# Editing a minibinder against an almond DUF4219 protein

## The starting design

The starting design is a 91-residue minibinder that lays two helices against a DUF4219 domain-containing protein from Prunus dulcis, the almond.

Target sequence: MASEPGTAELRTPVFNGENYEFWSIRMKTILKSHGLWDLVENGFDVSDPKPGKEEEEGSKVAEVEKSTMAEILMKDARALGLIQSAVSDQIFPKILNEETSKGAWDILKQEFRGDK

Starting binder sequence: DEEEDEEKLEELLSEIIFVFKLMVFWRNKINAAEDELDDSDDDDDDDEFMRKMLKKMKKFLRRHRVVFDLLVEEAEELAEKIIRKRRRKSN

Structure prediction before any mutation:
């Protein structure tokens, strides 16, 4: 059971800071196969209030379907986890503070896309 | 229909396995980080950074556990529905 996650079981390529373009293409393919790429690329920006540090007094927004928002958050958690499993220990801290899959993906894209 | 329910159950089981693998991944990373802190046995800035990382890792593991539990509940409900339909047909 020693060599479990990240490479053998999840079948994700591991980004070590090199060859970002090849890694990103393979990760997009994997994310698409799980139905998660649209969420990673576009994020989610529904009108639902987020659990935040403090509630603004203006939480008079019409209640929306919480089950739909919960489903989006569950999908995003899976997408974020998949991305986090696909980076080396040296890269992992760069995205650990991101709480959305789009946030994590965009950090890597910003830092490593177009190494010329 | 029962074929549709069975296909959805297979999809749920696949998602459960996927989330379980993520939970194993996070548990292993947390264990490795805890082992590093125990071996270091020191109080420098690197240890404090690792403790903050551990808190975030445990938060992500907890989120995956919530997702796992919700998927299992949904799968159990669907399995019971399928069993009830089979019993009615066999009677």

All structures and binding effects described here come from computation, and none has been measured.

On the binder's first helix, F18 nestles among target L10, H34, R78 and L82, while L22, F25 and W26 lie along target G81, S85 and Q84. Binder K21 and K29 form salt bridges with target E9 and D89.

On the second helix, binder F49, M53, K56, M57 and F60 cover a hydrophobic patch made of target L80, F92, P93 and L96. Binder K59 pairs with target E99, and binder V67, L70 and L71 gather around target M74.

Each step edits the binder and compares the result with the baseline, the best design up to that point.

## Step 1: F60H

F60H comes out behind in the prediction. Binder F60 rests against target L80 and L96, and histidine offers a smaller, more polar ring. The edited binder cannot be placed reliably on the target, so there are no new contacts to interpret. Lost hydrophobic cover may matter in this setting. The starting design remains the baseline.

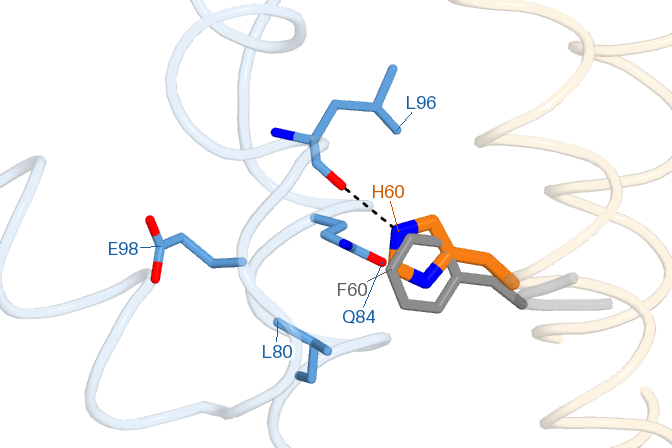
F60H near target L80, Q84, L96 and E98, with the old side chain gray, the new one orange and target residues blue. Here and below, any dashes link polar atoms that lie close in one sampled model; the text follows the consensus of the predictions, so the two can differ.

## Step 2: W26Y and E74M

Together, W26Y and E74M are predicted to improve binding. Binder W26 lies against target Q84 and F92, whereas Y26 sits against G81 and Q84 and hydrogen bonds to Q84. Tyrosine plausibly suits this spot by combining a flat ring with a polar hydroxyl. Binder E74 has no lasting contact, and its methionine replacement only grazes the target's own M74.

Elsewhere, binder F25 reaches target F92, binder H64 hydrogen bonds to the backbone of target A77, and binder K56 trades a hydrogen bond with target N97 for a salt bridge with E99. Neither edit is tested alone, so the gain belongs to the pair. Both enter the baseline.

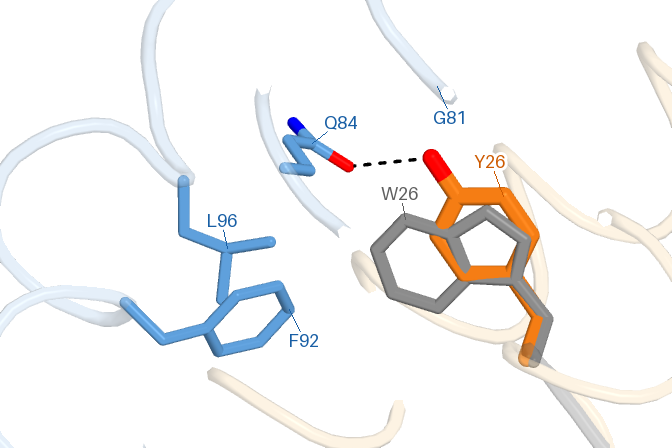
W26Y with target G81, Q84, F92 and L96.

## Step 3: K56G

K56G is predicted to be severely damaging. Binder K56 leans on target L96 and pairs with E99, and the glycine variant has no dependable bound position. Glycine removes the whole side chain and also tends to loosen helices, so either effect could be responsible. K56 stays.

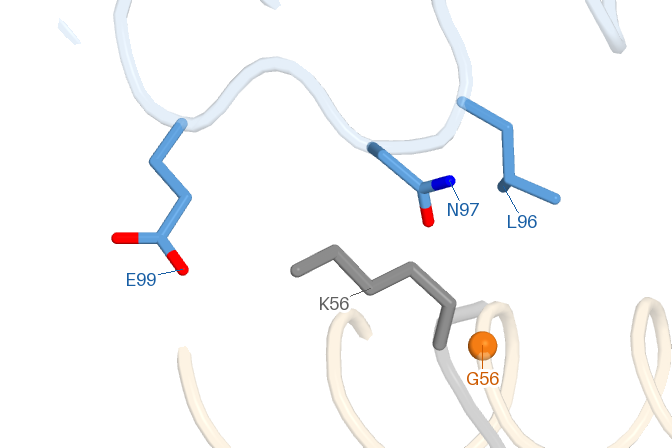
K56G with target L96, N97 and E99.

## Step 4: F60H

F60H, now made alongside Y26 and M74, scores above the baseline. Binder F60 touches target L80, Q84 and L96, while H60 forms a hydrogen bond to the L96 backbone, which a phenyl ring cannot do. The salt bridge from binder K56 to target E99 disappears, but the edit is carried forward.

This same substitution came out behind in step 1. Perhaps the pair from step 2 seats the binder so that histidine can find its partner. An edit's predicted value depends on the sequence around it.

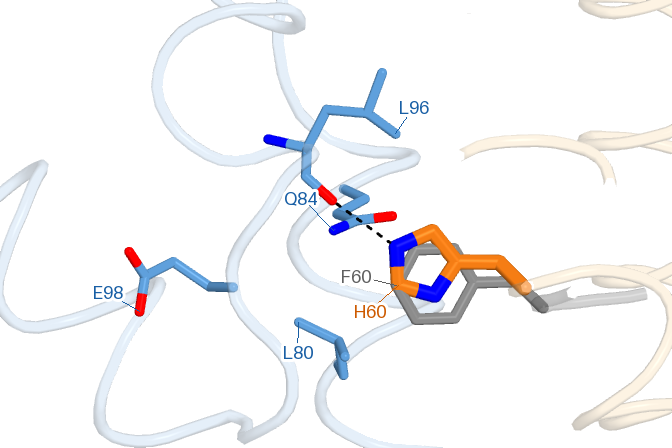
F60H with target L80, Q84, L96 and E98.

## Step 5: F18L

F18L is predicted to boost binding. On the first helix, L18 touches the same target residues as F18: H34, R78 and L82. The contacts therefore do not explain the gain, although a smaller, more flexible hydrophobic side chain may fit this recess more comfortably. L18 joins the baseline.

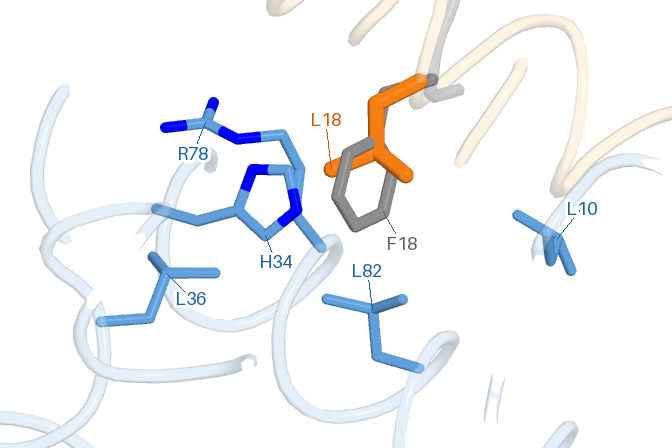
F18L with target L10, H34, L36, R78 and L82.

## Step 6: K29L and K56R

The combination of K29L and K56R scores far below the baseline. Binder L29 still touches target F92 but gives up lysine's salt bridge with D89. Binder R56 retains contact with target L96 and N97, adding a hydrogen bond to the N97 backbone and a salt bridge with E99. Binder H60 also gains contact with target Q84.

Losing the partner for D89 is a plausible cause, but the pair does not separate this from a cost of arginine. Added contacts evidently do not guarantee a better prediction. Both edits are dropped.

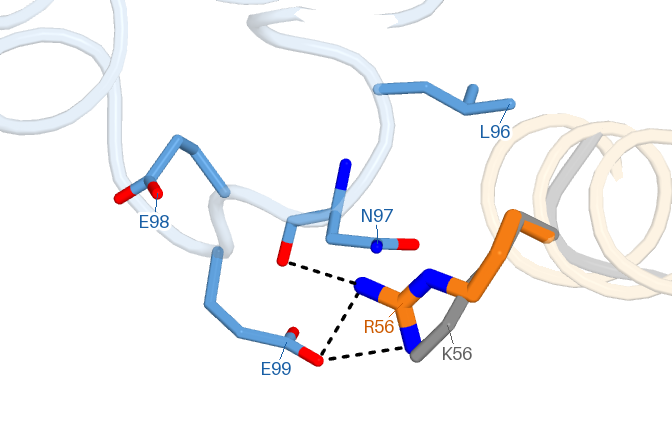
K56R with target L96, N97, E98 and E99.

## Step 7: E15G

E15G is predicted to be tolerated, with no real change. Binder E15 lies against target R78 and forms a salt bridge with it, whereas glycine hardly reaches it. This charge pair appears dispensable, possibly because binder L18, V19 and L22 also contact R78. The baseline keeps E15.

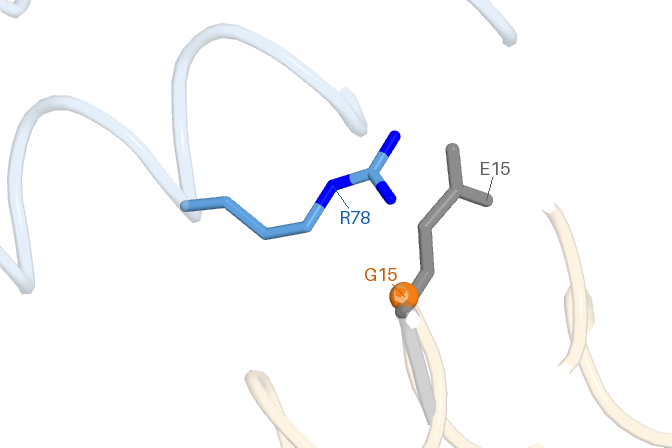
E15G with target R78.

## Step 8: K56M and I83R

With K56M and I83R, the prediction stays about level. Binder M56 preserves lysine's contacts with target L96 and N97 and also touches E99. Binder position 83, far along the second helix, has no steady contact as either isoleucine or arginine. Neither edit is adopted.

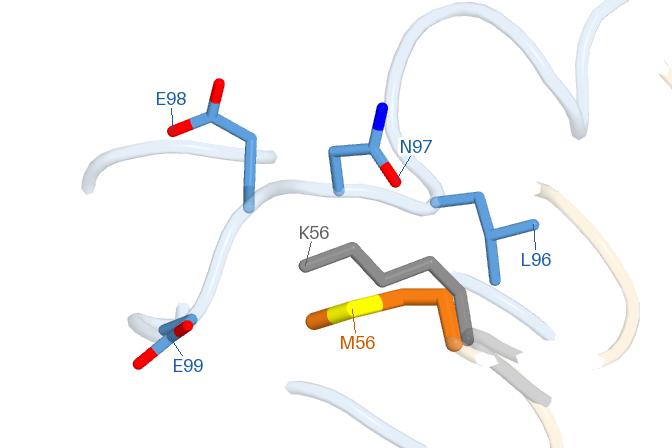
K56M, from the paired edit, with target L96, N97, E98 and E99.

## Step 9: K56M

K56M alone also scores about the same as the baseline. Methionine again touches target L96, N97 and E99, while binder F49 loses contact with target P93. The positive charge at position 56 thus seems optional here. Read with step 3, this suggests that the position needs a helix-friendly side chain long enough to reach L96. Lysine is retained.

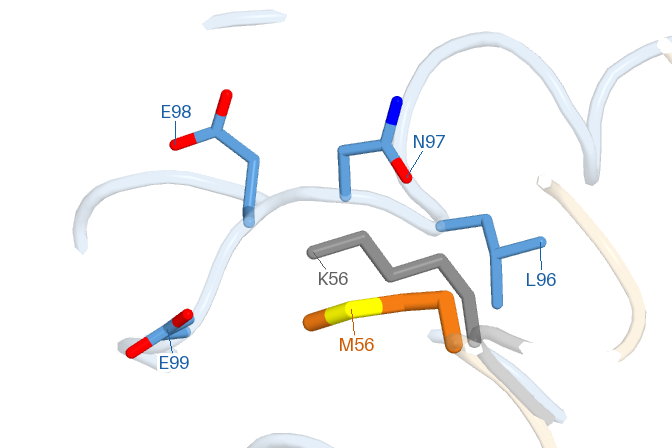
K56M with target L96, N97, E98 and E99.

## Step 10: M57V

M57V leaves predicted binding essentially unchanged. Binder V57 reaches target F92 and L96 just as methionine does, although binder M53 no longer touches F92. A shorter hydrophobic side chain seems sufficient at this part of the patch. With no gain, M57 stays.

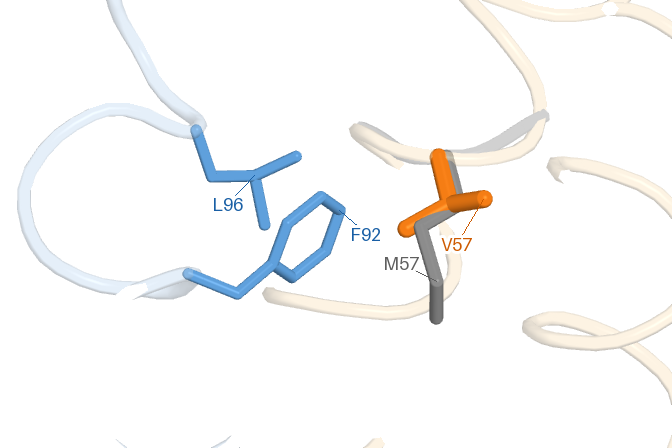
M57V with target F92 and L96.

## Step 11: K21D

K21D comes out neither ahead nor behind in the prediction. Both lysine and aspartate touch target L10. The starting design's salt bridge with target E9 is already absent from the baseline, which may be why reversing the charge matters so little. The edit is set aside.

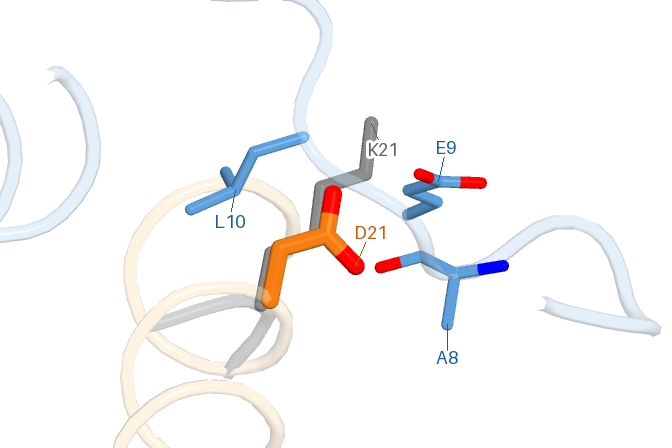
K21D with target A8, E9 and L10.

## Step 12: K52H

K52H has little predicted effect. Binder K52 makes no lasting contact, while H52 hydrogen bonds to target N97. A bond at the rim of an interface often just replaces one with water, which could explain the flat result. The baseline is unchanged.

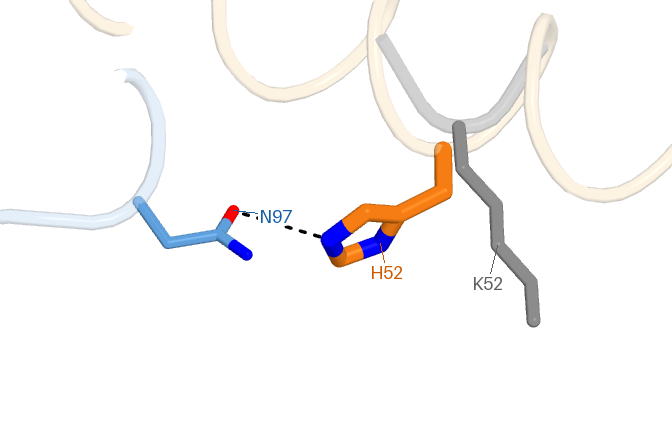
K52H with target N97.

## Step 13: L71Q

L71Q is predicted to be roughly neutral. Binder L71 sits against target M74, and the polar glutamine only brushes M74 and R78. This leucine appears to supply a minor share of the cover over target M74. Glutamine is not carried forward.

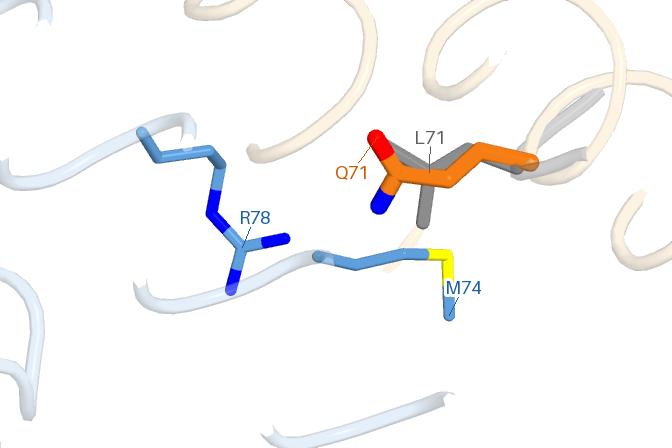
L71Q with target M74 and R78.

## Step 14: V67L

V67L is predicted to impair binding sharply. Both valine and leucine contact target M74, so the contacts alone do not account for the drop. One possibility is that the longer leucine crowds a snug site and disturbs the seating of the second helix. Even a conservative swap can be costly in the prediction, and V67 stays.

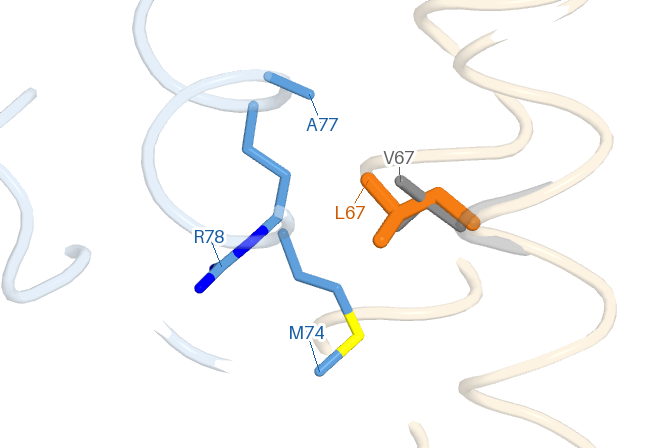
V67L with target M74, A77 and R78.

## Step 15: F49H

F49H scores on a par with the baseline. Binder F49 lies against target P93, and histidine has no steady contact. As in step 9, losing this ring-to-proline contact costs little, suggesting that it is peripheral. F49 remains.

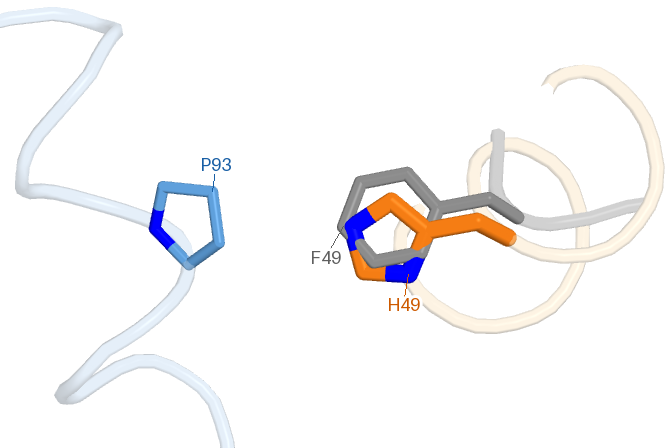
F49H with target P93.

## Step 16: L22V

L22V is predicted to diminish binding. Binder L22 spans target L10, R78 and G81, but valine reaches only G81. Binder L18 also loses target R78, and binder F49 loses target P93. Because glycine has no side chain, G81 leaves a hollow that leucine probably fills while still reaching the residues around it. The baseline keeps L22.

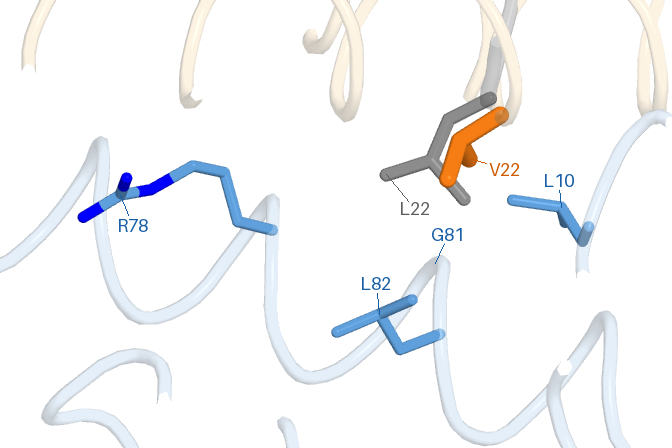
L22V with target L10, R78, G81 and L82.

## Step 17: K8Y and R65K

K8Y and R65K together make no appreciable difference to the prediction. Binder position 8, on the first helix, and position 65, on the second, lack steady target contacts before and after, which fits the result. Neither edit is kept.

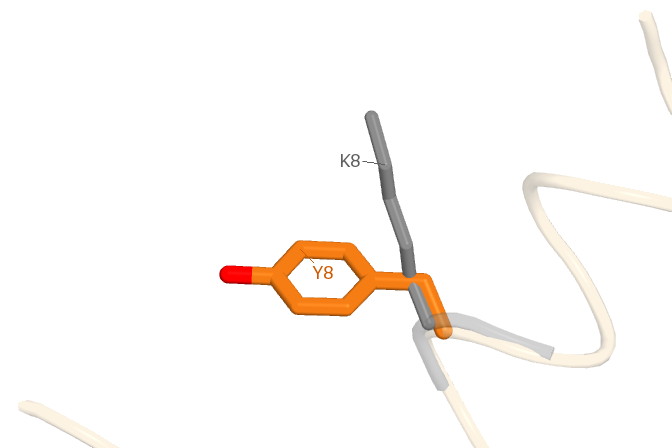
K8Y, with no target residue close enough to be drawn.

## Step 18: N28T

N28T is predicted to be tolerated without benefit. Although binder position 28 is next to K29, neither asparagine nor threonine engages the target steadily. Being close in sequence to an interface residue does not make a side chain part of the interface. N28 stays.

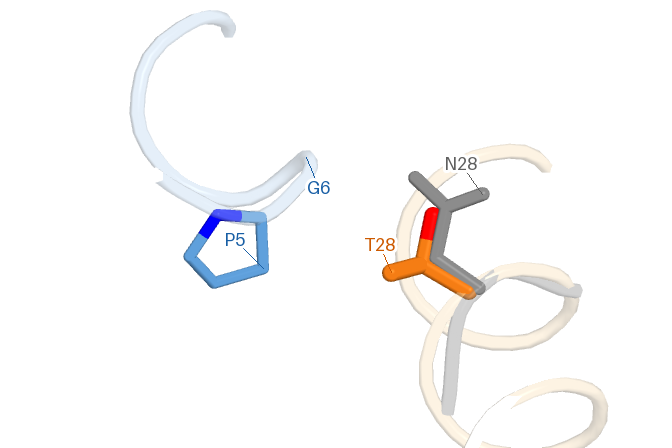
N28T with target P5 and G6.

## Step 19: K8Y and S40M

K8Y paired with S40M scores about even with the baseline. Binder position 8 again has no lasting contact, and neither does position 40, in the loop between the helices. The added hydrophobic surface apparently finds no partner, and both edits are left out.

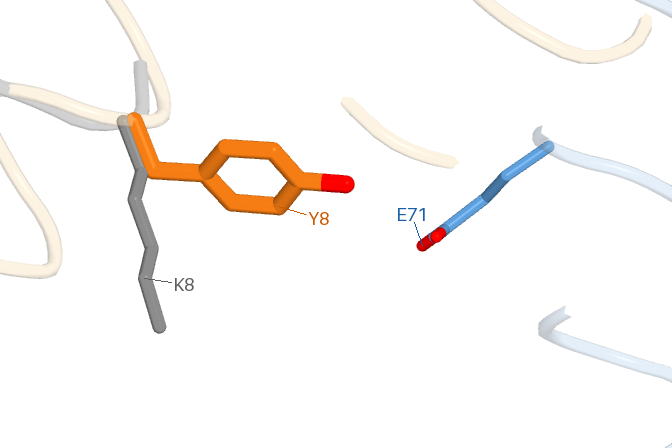
K8Y with target E71.

## The resulting design: F18L, W26Y, F60H and E74M

The best design overall is the baseline reached in step 5. It scores far above the starting design, and its interface is predicted with confidence.

Final binder sequence: DEEEDEEKLEELLSEIILVFKLMVFYRNKINAAEDELDDSDDDDDDDEFMRKMLKKMKKHLRRHRVVFDLLVEMAEELAEKIIRKRRRKSN

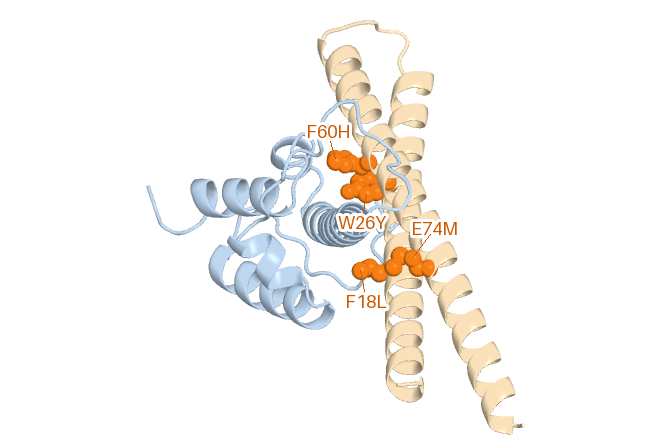
The whole final complex, with the target pale blue, the binder pale orange and side chains that differ from the start as orange spheres.

## What this target wants from a binder

Along the first helix, the predictions favor leucine over phenylalanine at binder position 18, against target H34, R78 and L82, and leucine over valine at 22, across target G81. They favor polar rings near target Q84: binder Y26 and H60 both hydrogen bond to it in the final model, and H60 also bonds to the L96 backbone. Tyrosine's support comes only from its pairing with E74M, and histidine comes out ahead only once that pair is present.

Over target F92, P93 and L96, the modelled interface uses hydrophobic cover from binder F25, M53 and methionine or valine at 57, with a long side chain, lysine or methionine, at 56. Against target M74, the predictions favor the compact valine at binder position 67. Binder K29, K59 and R63 meet target D89, E99 and D76 in the model, though none of these salt bridges is tested alone.

The predictions argue against glycine at 56, leucine at 67, valine at 22 and the combination of K29L with K56R. They are largely indifferent to the substitutions tried at binder positions 15, 21, 49, 52 and 71, and to those away from the interface. Overall, they favor side chains of the right size at the central positions over simply adding contacts.